An exposed leucine, set in a β-strand among other nonpolar side chains, is the most distinctive residue at this site on Cas2, a CRISPR-associated endoribonuclease from Spirochaetota. The binder is a 94-residue miniprotein with three helices. All structures and binding effects described here come from computation, not experiment.

Target: MDFEENGKLISIDPFRNQDKISTKSEKWIVLYDIRDNKRLRKVAKIMENYGIRVQKSVFEIFASSDVIQRLRYRVQKVIMIDDYVLYINVCEEDWQKQIKYGVKACGYEQKDFQIL

Starting binder: GEEDSEEERRMRKRLAIEDWMEFTELADRLEERIEEEGDPEERAELRELLDEFRRELFKFVLAILRGDREGEAAFYSNMRTYLDELLSQLEAAR

Computed backbone of the complex, before any changes:
Amino acid sequence: MDFEENGKLISIDPFRNQDKISTKSEKWIVLYDIRDNKRLRKVAKIMENYGIRVQKSVFEIFASSDVIQRLRYRVQKVIMIDDYVLYINVCEEDWQKQIKYGVKACGYEQKDFQIL
Amino acid sequence: GEEDSEEERRMRKRLAIEDWMEFTELADRLEERIEEEGDPEERAELRELLDEFRRELFKFVLAILRGDREGEAAFYSNMRTYLDELLSQLEAAR
Repeated sequence: MDFEENGKLISIDPFRNQDKISTKSEKWIVLYDIRDNKRLRKVAKIMENYGIRVQKSVFEIFASSDVIQRLRYRVQKVIMIDDYVLYINVCEEDWQKQIKYGVKACGYEQKDFQIL
Repeated sequence: GEEDSEEERRMRKRLAIEDWMEFTELADRLEERIEEEGDPEERAELRELLDEFRRELFKFVLAILRGDREGEAAFYSNMRTYLDELLSQLEAAR
């Protein structure tokens, strides 16, 4: 199970055994878009019990799959149908290589954004 | 069709996370700028555009994660449309 959308668990690794709950701690990135400030604060407080905020709506959590399932259950009790929460499992190697502060990442061109 | 490699799936995870972080930081800065507008009706219009941008951003990130290339292009195009309009209105307000 790699991520959840609108209360539905979504895995982007289809070859992983999804029936097996792991007790081994792994890295997780949790990102969300909560449409109400009261619910947003409640979700953030729940997340703070599990990991470290790296951005306003992004947490890094080092936990086992069963702990992540408990987190998802708690978050589901707070969110509404138009709120979005994603739980992305990231292997340690990918995490250390790719997530840095203020880095102009690859992918899409960013030069078209002249805001600041 | 060919199946995606594990390396490609890991790349999509990295891209989705990085794009989410970058674009939500941009959206947060735009929100701060919108709050500086004195006209309440203009602020409401700008916040509506920003809300639509955030919705398309989430769809875009999901499309990346799913390997949905047509969705990636479509949702990114929608993001650009809302962002360009928002920026245009912010410049006109000043």

That leucine is the target's L31, and the binder's W20 and F58 start out against it. Each round makes substitutions in the parent, the best binder so far. They come in groups, so any explanation of an outcome is an inference.

Carrying M21→Q, E25→R and R29→Q, the binder is predicted to attach about as firmly as the parent, which stays. In helix 1, Q21 keeps the backbone hydrogen bond to the target's Q55 but loses methionine's contact with V58. Positions 25 and 29 are marginal before and after. The binder shifts, and its L62 and L65 leave the target's F3 at no evident net cost.

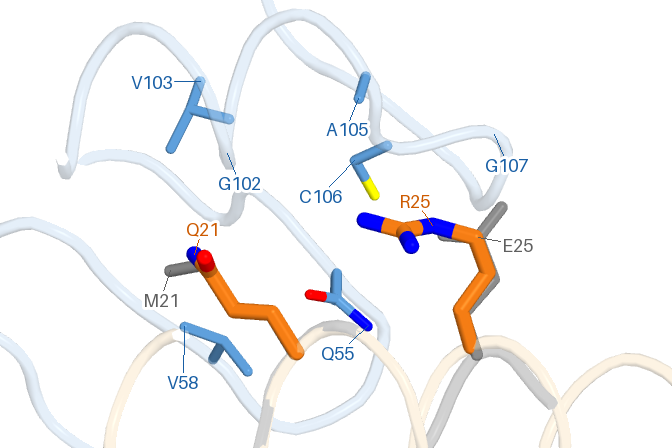
M21→Q and E25→R near the target's Q55, V58 and G102, with old side chains gray, new ones orange and target residues blue. These views use one predicted model apiece and draw its polar contacts as dashes; the text goes by what most predictions agree on, which may be fewer bonds.

If the binder undergoes R14→H and I17→P, its complex is expected to form far less readily. In the parent, R14 makes a salt bridge to the target's D94, and I17 rests on the target's I29 and I88. The variant cannot be placed reliably. Histidine is shorter and mostly neutral, and proline disrupts helices, so either could be responsible.

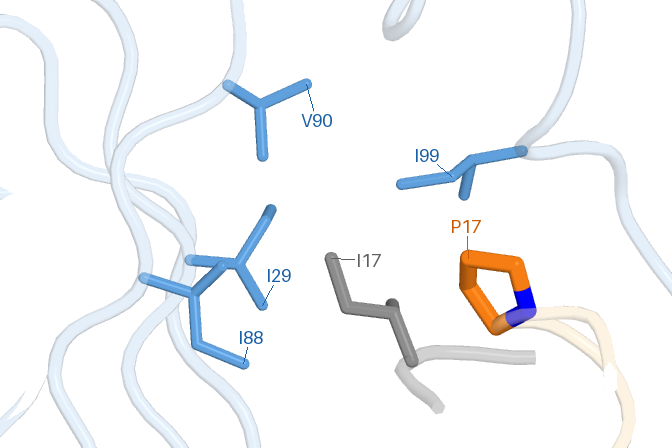
I17→P, laid onto the parent's pose, by the target's I29 and I88.

For the variant with W20→D and E72→W, predicted binding deteriorates sharply, and no dependable arrangement emerges. W20 covers the target's L31 and Y32, whereas E72, in helix 3, has no lasting contact. A small charged group where a ring meets nonpolar surface is the likelier cause.

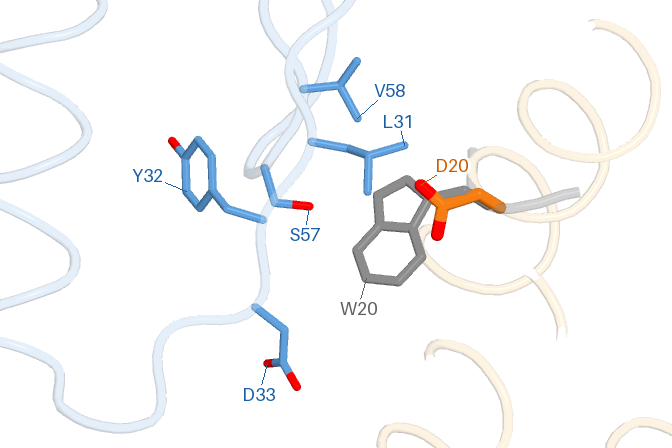
W20→D, laid onto the parent's pose, by the target's L31 and Y32.

Together, R9→D, R10→K and F58→W likely make a much looser binder than the parent. R9 normally lies against the target's P14 and F15, R10 pairs with its E93 and D94, and F58 reaches from helix 2 to its L31, Y84 and L86. The variant's position is uncertain. Lysine keeps the charge, so the charge reversal at 9 or crowding by tryptophan seems more suspect.

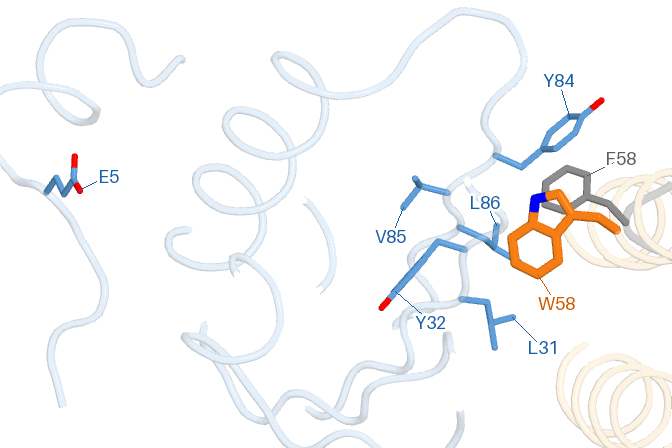
F58→W among the target's L31, Y84 and L86.

With E25→D and F60→E, modelled engagement falls far below the parent's, leaving no trustworthy complex. The contacts do not explain this: E25 only grazes the target's Q55, and F60 has no regular partner. A charge at 60 might disturb the binder's own fold.

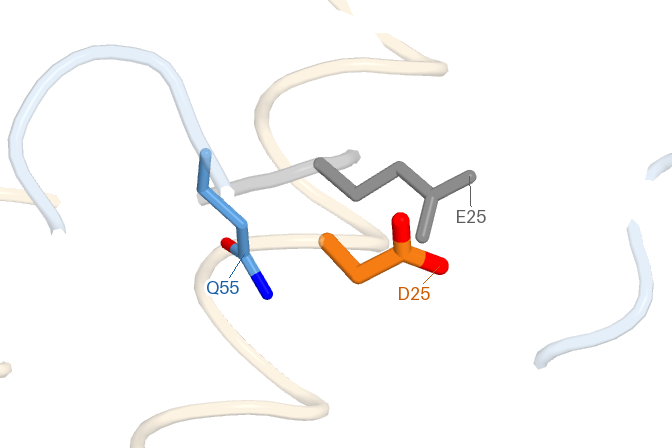
E25→D beside the target's Q55.

Carrying E18→D and D28→Q, the binder should attach with roughly equal firmness in the model, so the parent is retained. Position 18 trades a faint touch on the target's Q98 for others on W95 and K100, and Q28 eases away from the target's K56. As the binder moves, its R14 gains a hydrogen bond to the target's D94 backbone while its R66 loses a salt bridge to E5, changes that may cancel.

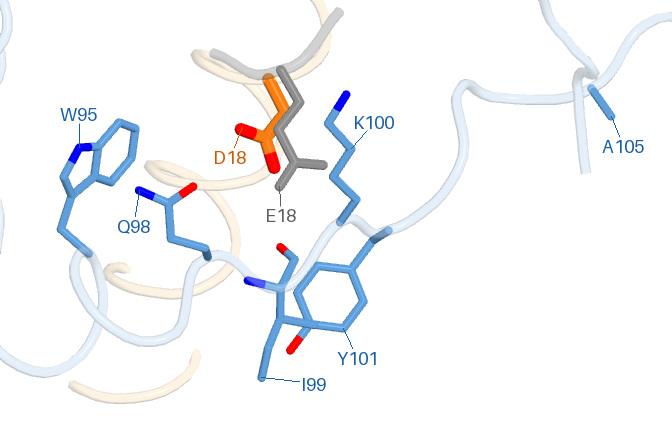
E18→D near the target's W95, Q98 and K100.

If the binder undergoes D51→A and R80→K, the complex is predicted to form more readily, and this variant becomes the parent. Surprisingly, both give up salt bridges: D51, in helix 2, to the target's R35, and R80, in helix 3, to its D112. A51 now just brushes R35, and K80 the target's Y108. Exposed salt bridges often contribute little, and the binder's new placement may matter more.

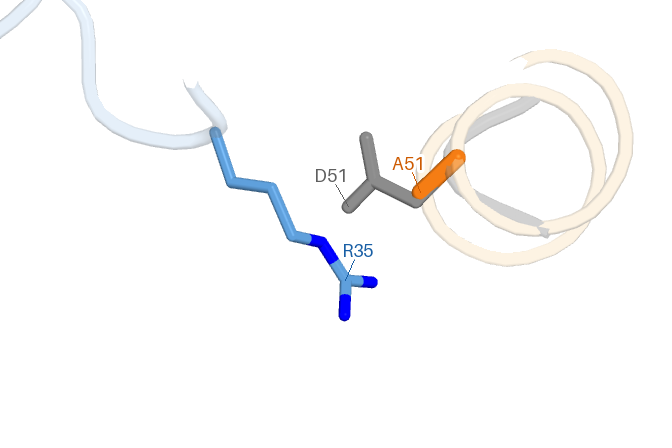
D51→A by the target's R35, with the old binder laid onto the new pose.

For the E31→K, E52→Y and R54→Y variant, binding probably deteriorates. K31 forfeits glutamate's salt bridge to the target's K56. Y54 removes a repulsion with that lysine and meets the target's D33, while position 52 stays out of contact. The binder also slides, taking F58 off the target's L31, and the losses apparently outweigh the gains.

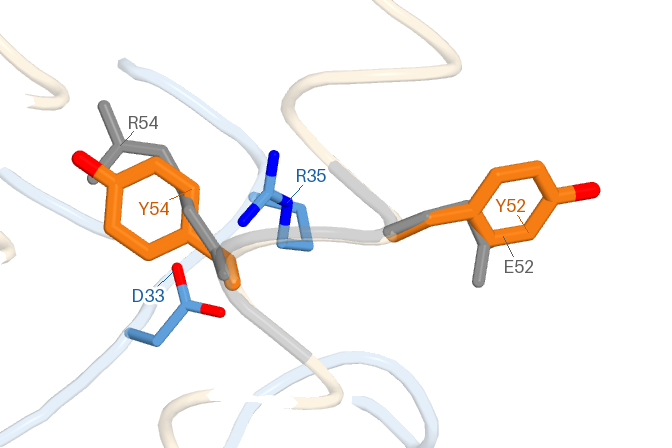
R54→Y and E52→Y near the target's D33 and R35, with the old binder laid onto the new pose.

The set D19→E, V61→L and L65→K likely leaves the binder far looser, with no credible placement. In the parent, D19 has no stable contact, V61 skims the target's L86, and L65 sits on its L86 and I88. Burying lysine's charge against those nonpolar strand residues is the most plausible problem.

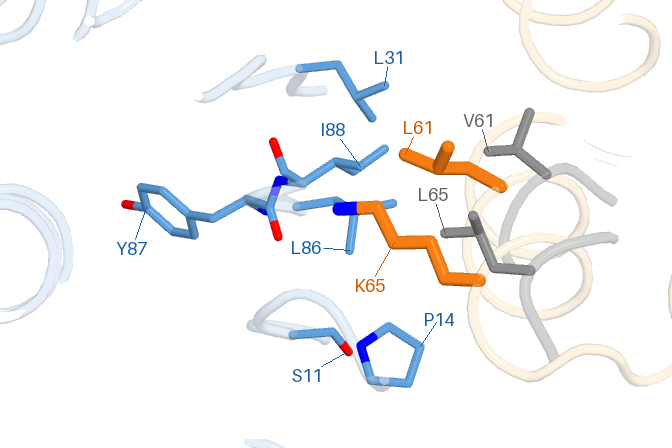
L65→K and V61→L, laid onto the parent's pose, by the target's L86 and I88.

Under D84→E and L87→A, computed engagement is comparable to that of the parent, which is kept. Helix 3 loses D84's hydrogen bond to the target's Y108 and L87's contact with its F113. After a shift, the binder's Y76 reaches the target's D112 and F113, perhaps compensating.

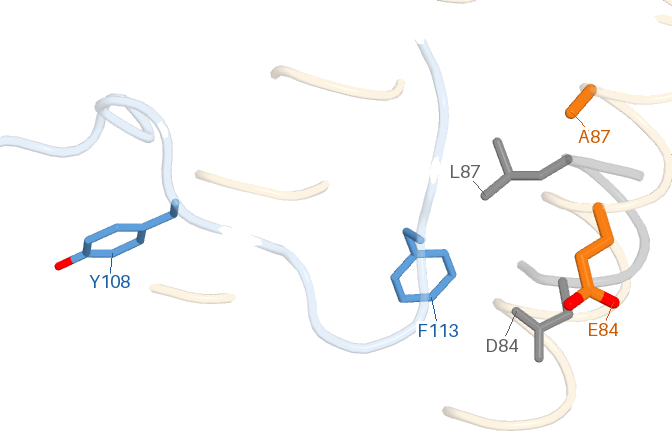
L87→A and D84→E near the target's Y108 and F113.

Carrying L15→V, M21→K and F23→T, the binder is expected to attach far less firmly, and its position is unresolved. L15 has no steady partner, but M21 lies against the target's Q55, V58 and W95, and F23 against its C106. Neutral glutamine was tolerated at 21, so the charge may be at fault, as may the lost ring or two β-branched residues weakening helix 1.

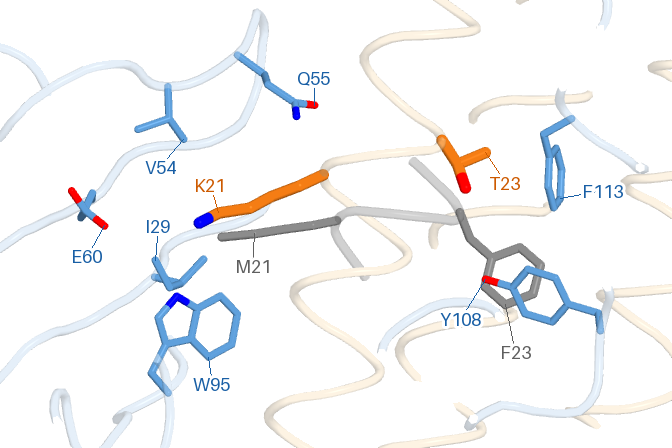
M21→K and F23→T, with the target's Q55, W95 and F113.

If the binder undergoes I17→K and E22→Y, the modelled complex forms much less readily and has no reliable geometry. E22 scarcely reaches the target's C106, while I17 sits on its I29 and I88. As with the earlier proline, losing a nonpolar helical residue at 17 is a reasonable explanation, though neither was tested alone.

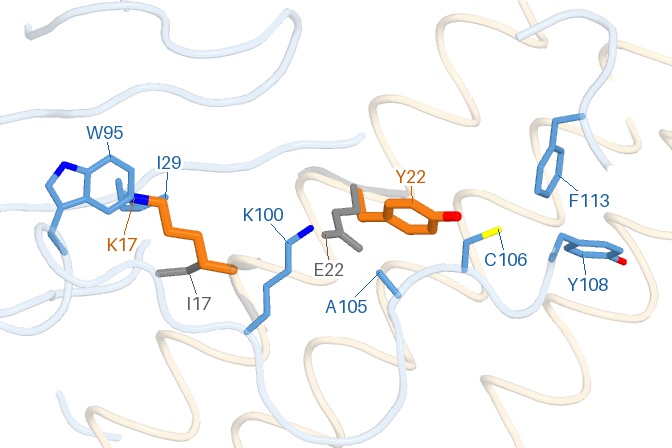
E22→Y and I17→K, laid onto the parent's pose, near the target's I29 and C106.

For the variant with E18→R and D19→A, predicted binding improves, making it the new parent. Where E18 only skims the target's Q98, the longer R18 lies along its G102, and position 19 goes from no contact to a light touch on V103. The binder's L15 and F60 also gain the target's C106 and Y108, respectively. Shedding acidic side chains may let helix 1 settle against this stretch.

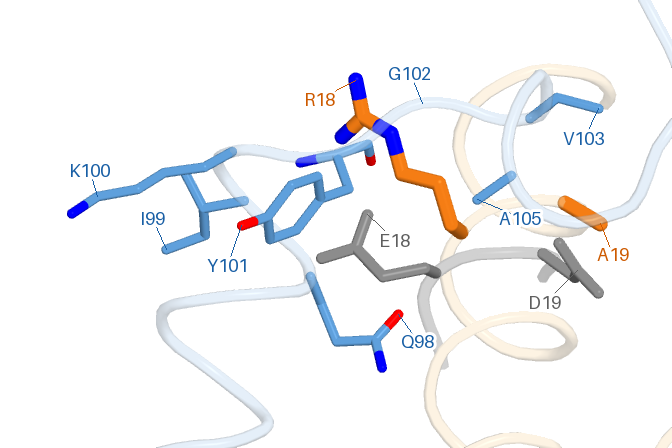
E18→R and D19→A beside the target's Q98, G102 and V103.

Combined, R14→Y, R18→S and R55→M likely make a looser binder. Y14 spreads over the target's V90, D94, W95 and Q98 but cannot keep the salt bridge to D94. S18 falls short of the target's G102. M55 escapes repulsion from the target's R35, yet loses hydrogen bonds to Y84 and the D82 backbone. Broader packing seems not to replace what the arginines supply.

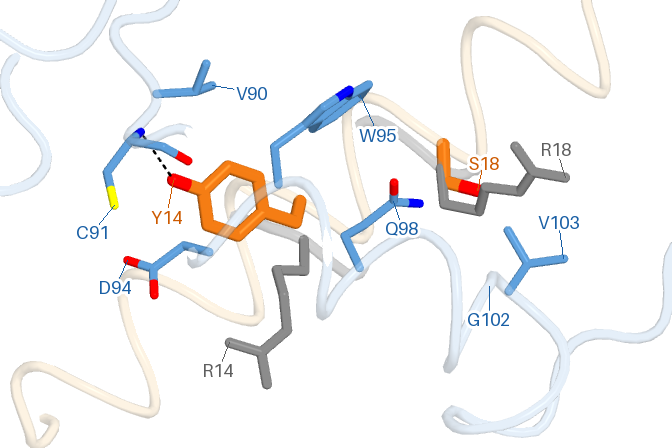
R14→Y and R18→S near the target's D94, W95, Q98 and G102.

With L62→E and L83→H, expected engagement is reduced. L62 rests on the target's F3, I10 and L86, and L83 on its F113, but neither polar replacement holds a contact. The binder moves, and its R18 leaves the target's G102. Both patches appear to prefer nonpolar partners.

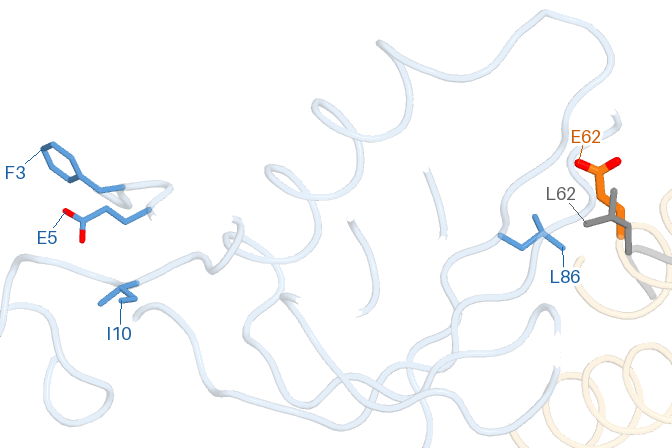
L62→E by the target's F3, I10 and L86.

Carrying R10→I and E22→K, the binder is predicted to attach less firmly. Isoleucine at 10 touches the target's D94 and I99 but gives up the salt bridge to D94, and K22 loses glutamate's contacts with the target's V103 and Q110. In the shifted complex the binder's R14 also stops pairing with D94, which may leave that acid poorly satisfied.

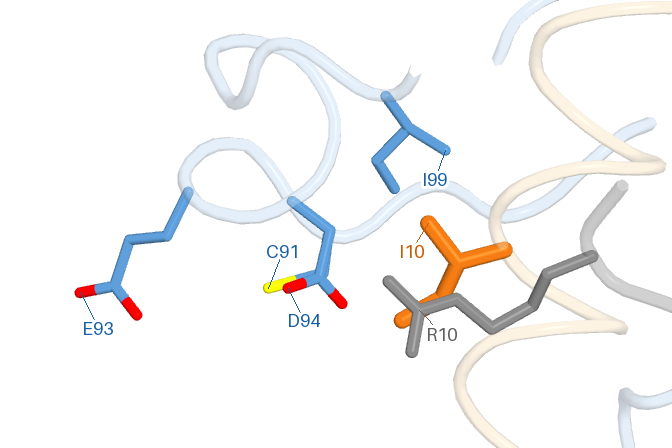
R10→I near the target's E93, D94 and I99.

If the binder undergoes W20→F, R29→K and T81→V, its complex is computed to form more readily, and the substitutions are kept. F20 stays on the target's L31 and exchanges Y32 for V58. K29 drops arginine's contact with the target's L116, and position 81 remains off the interface. The binder's R55 gains a salt bridge to the target's D33 while losing its hydrogen bond to Y84. Given the aspartate result, position 20 seems to need a nonpolar ring, and the smaller one may fit better.

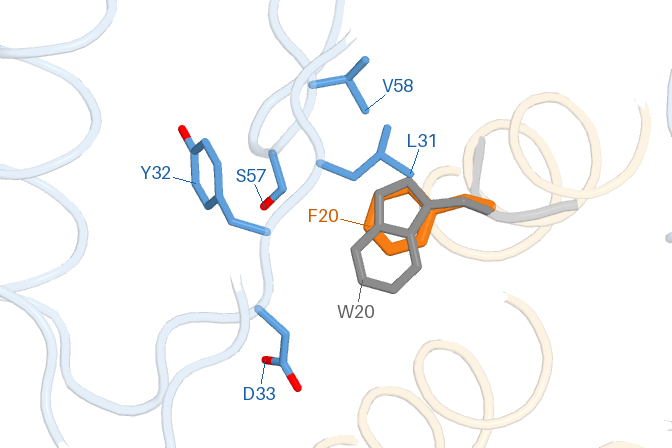
W20→F among the target's L31, Y32 and V58.

This variant is the best overall, predicted to bind far better than the start through a confidently modelled interface. It carries E18→R, D19→A, W20→F, R29→K, D51→A, R80→K and T81→V.

Final binder: GEEDSEEERRMRKRLAIRAFMEFTELADKLEERIEEEGDPEERAELRELLAEFRRELFKFVLAILRGDREGEAAFYSNMKVYLDELLSQLEAAR

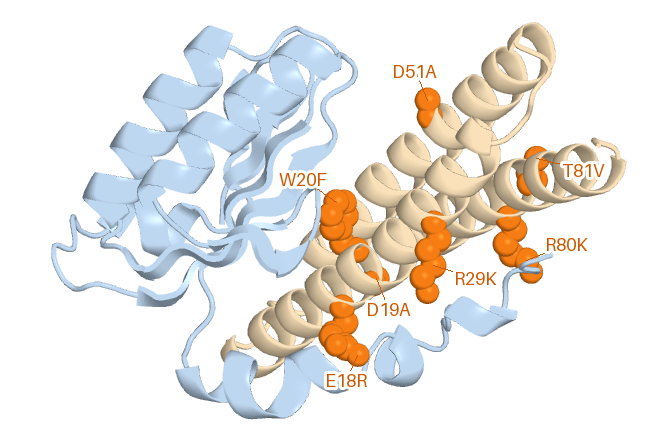
The final complex, target pale blue and binder pale orange, with side chains changed from the start as orange spheres.

The predictions favor a nonpolar center over the target's strands: phenylalanines at binder positions 20 and 58 on L31, isoleucine at 17 on I29 and I88, and leucines at 62 and 65 on L86. Around it, they favor arginines at 10 and 14 facing the target's D94, at 18 along G102 and at 55 near D33, with glutamate at 31 facing K56. The binder's F23, Y76 and L83 cover the target's F113, while the starting salt bridges to the target's R35 and D112 appear dispensable.

Although no substitution was tested alone, the predictions argue against charges at binder positions 17, 20, 62 and 65, proline in helix 1, and trading the arginines facing D94 for uncharged side chains.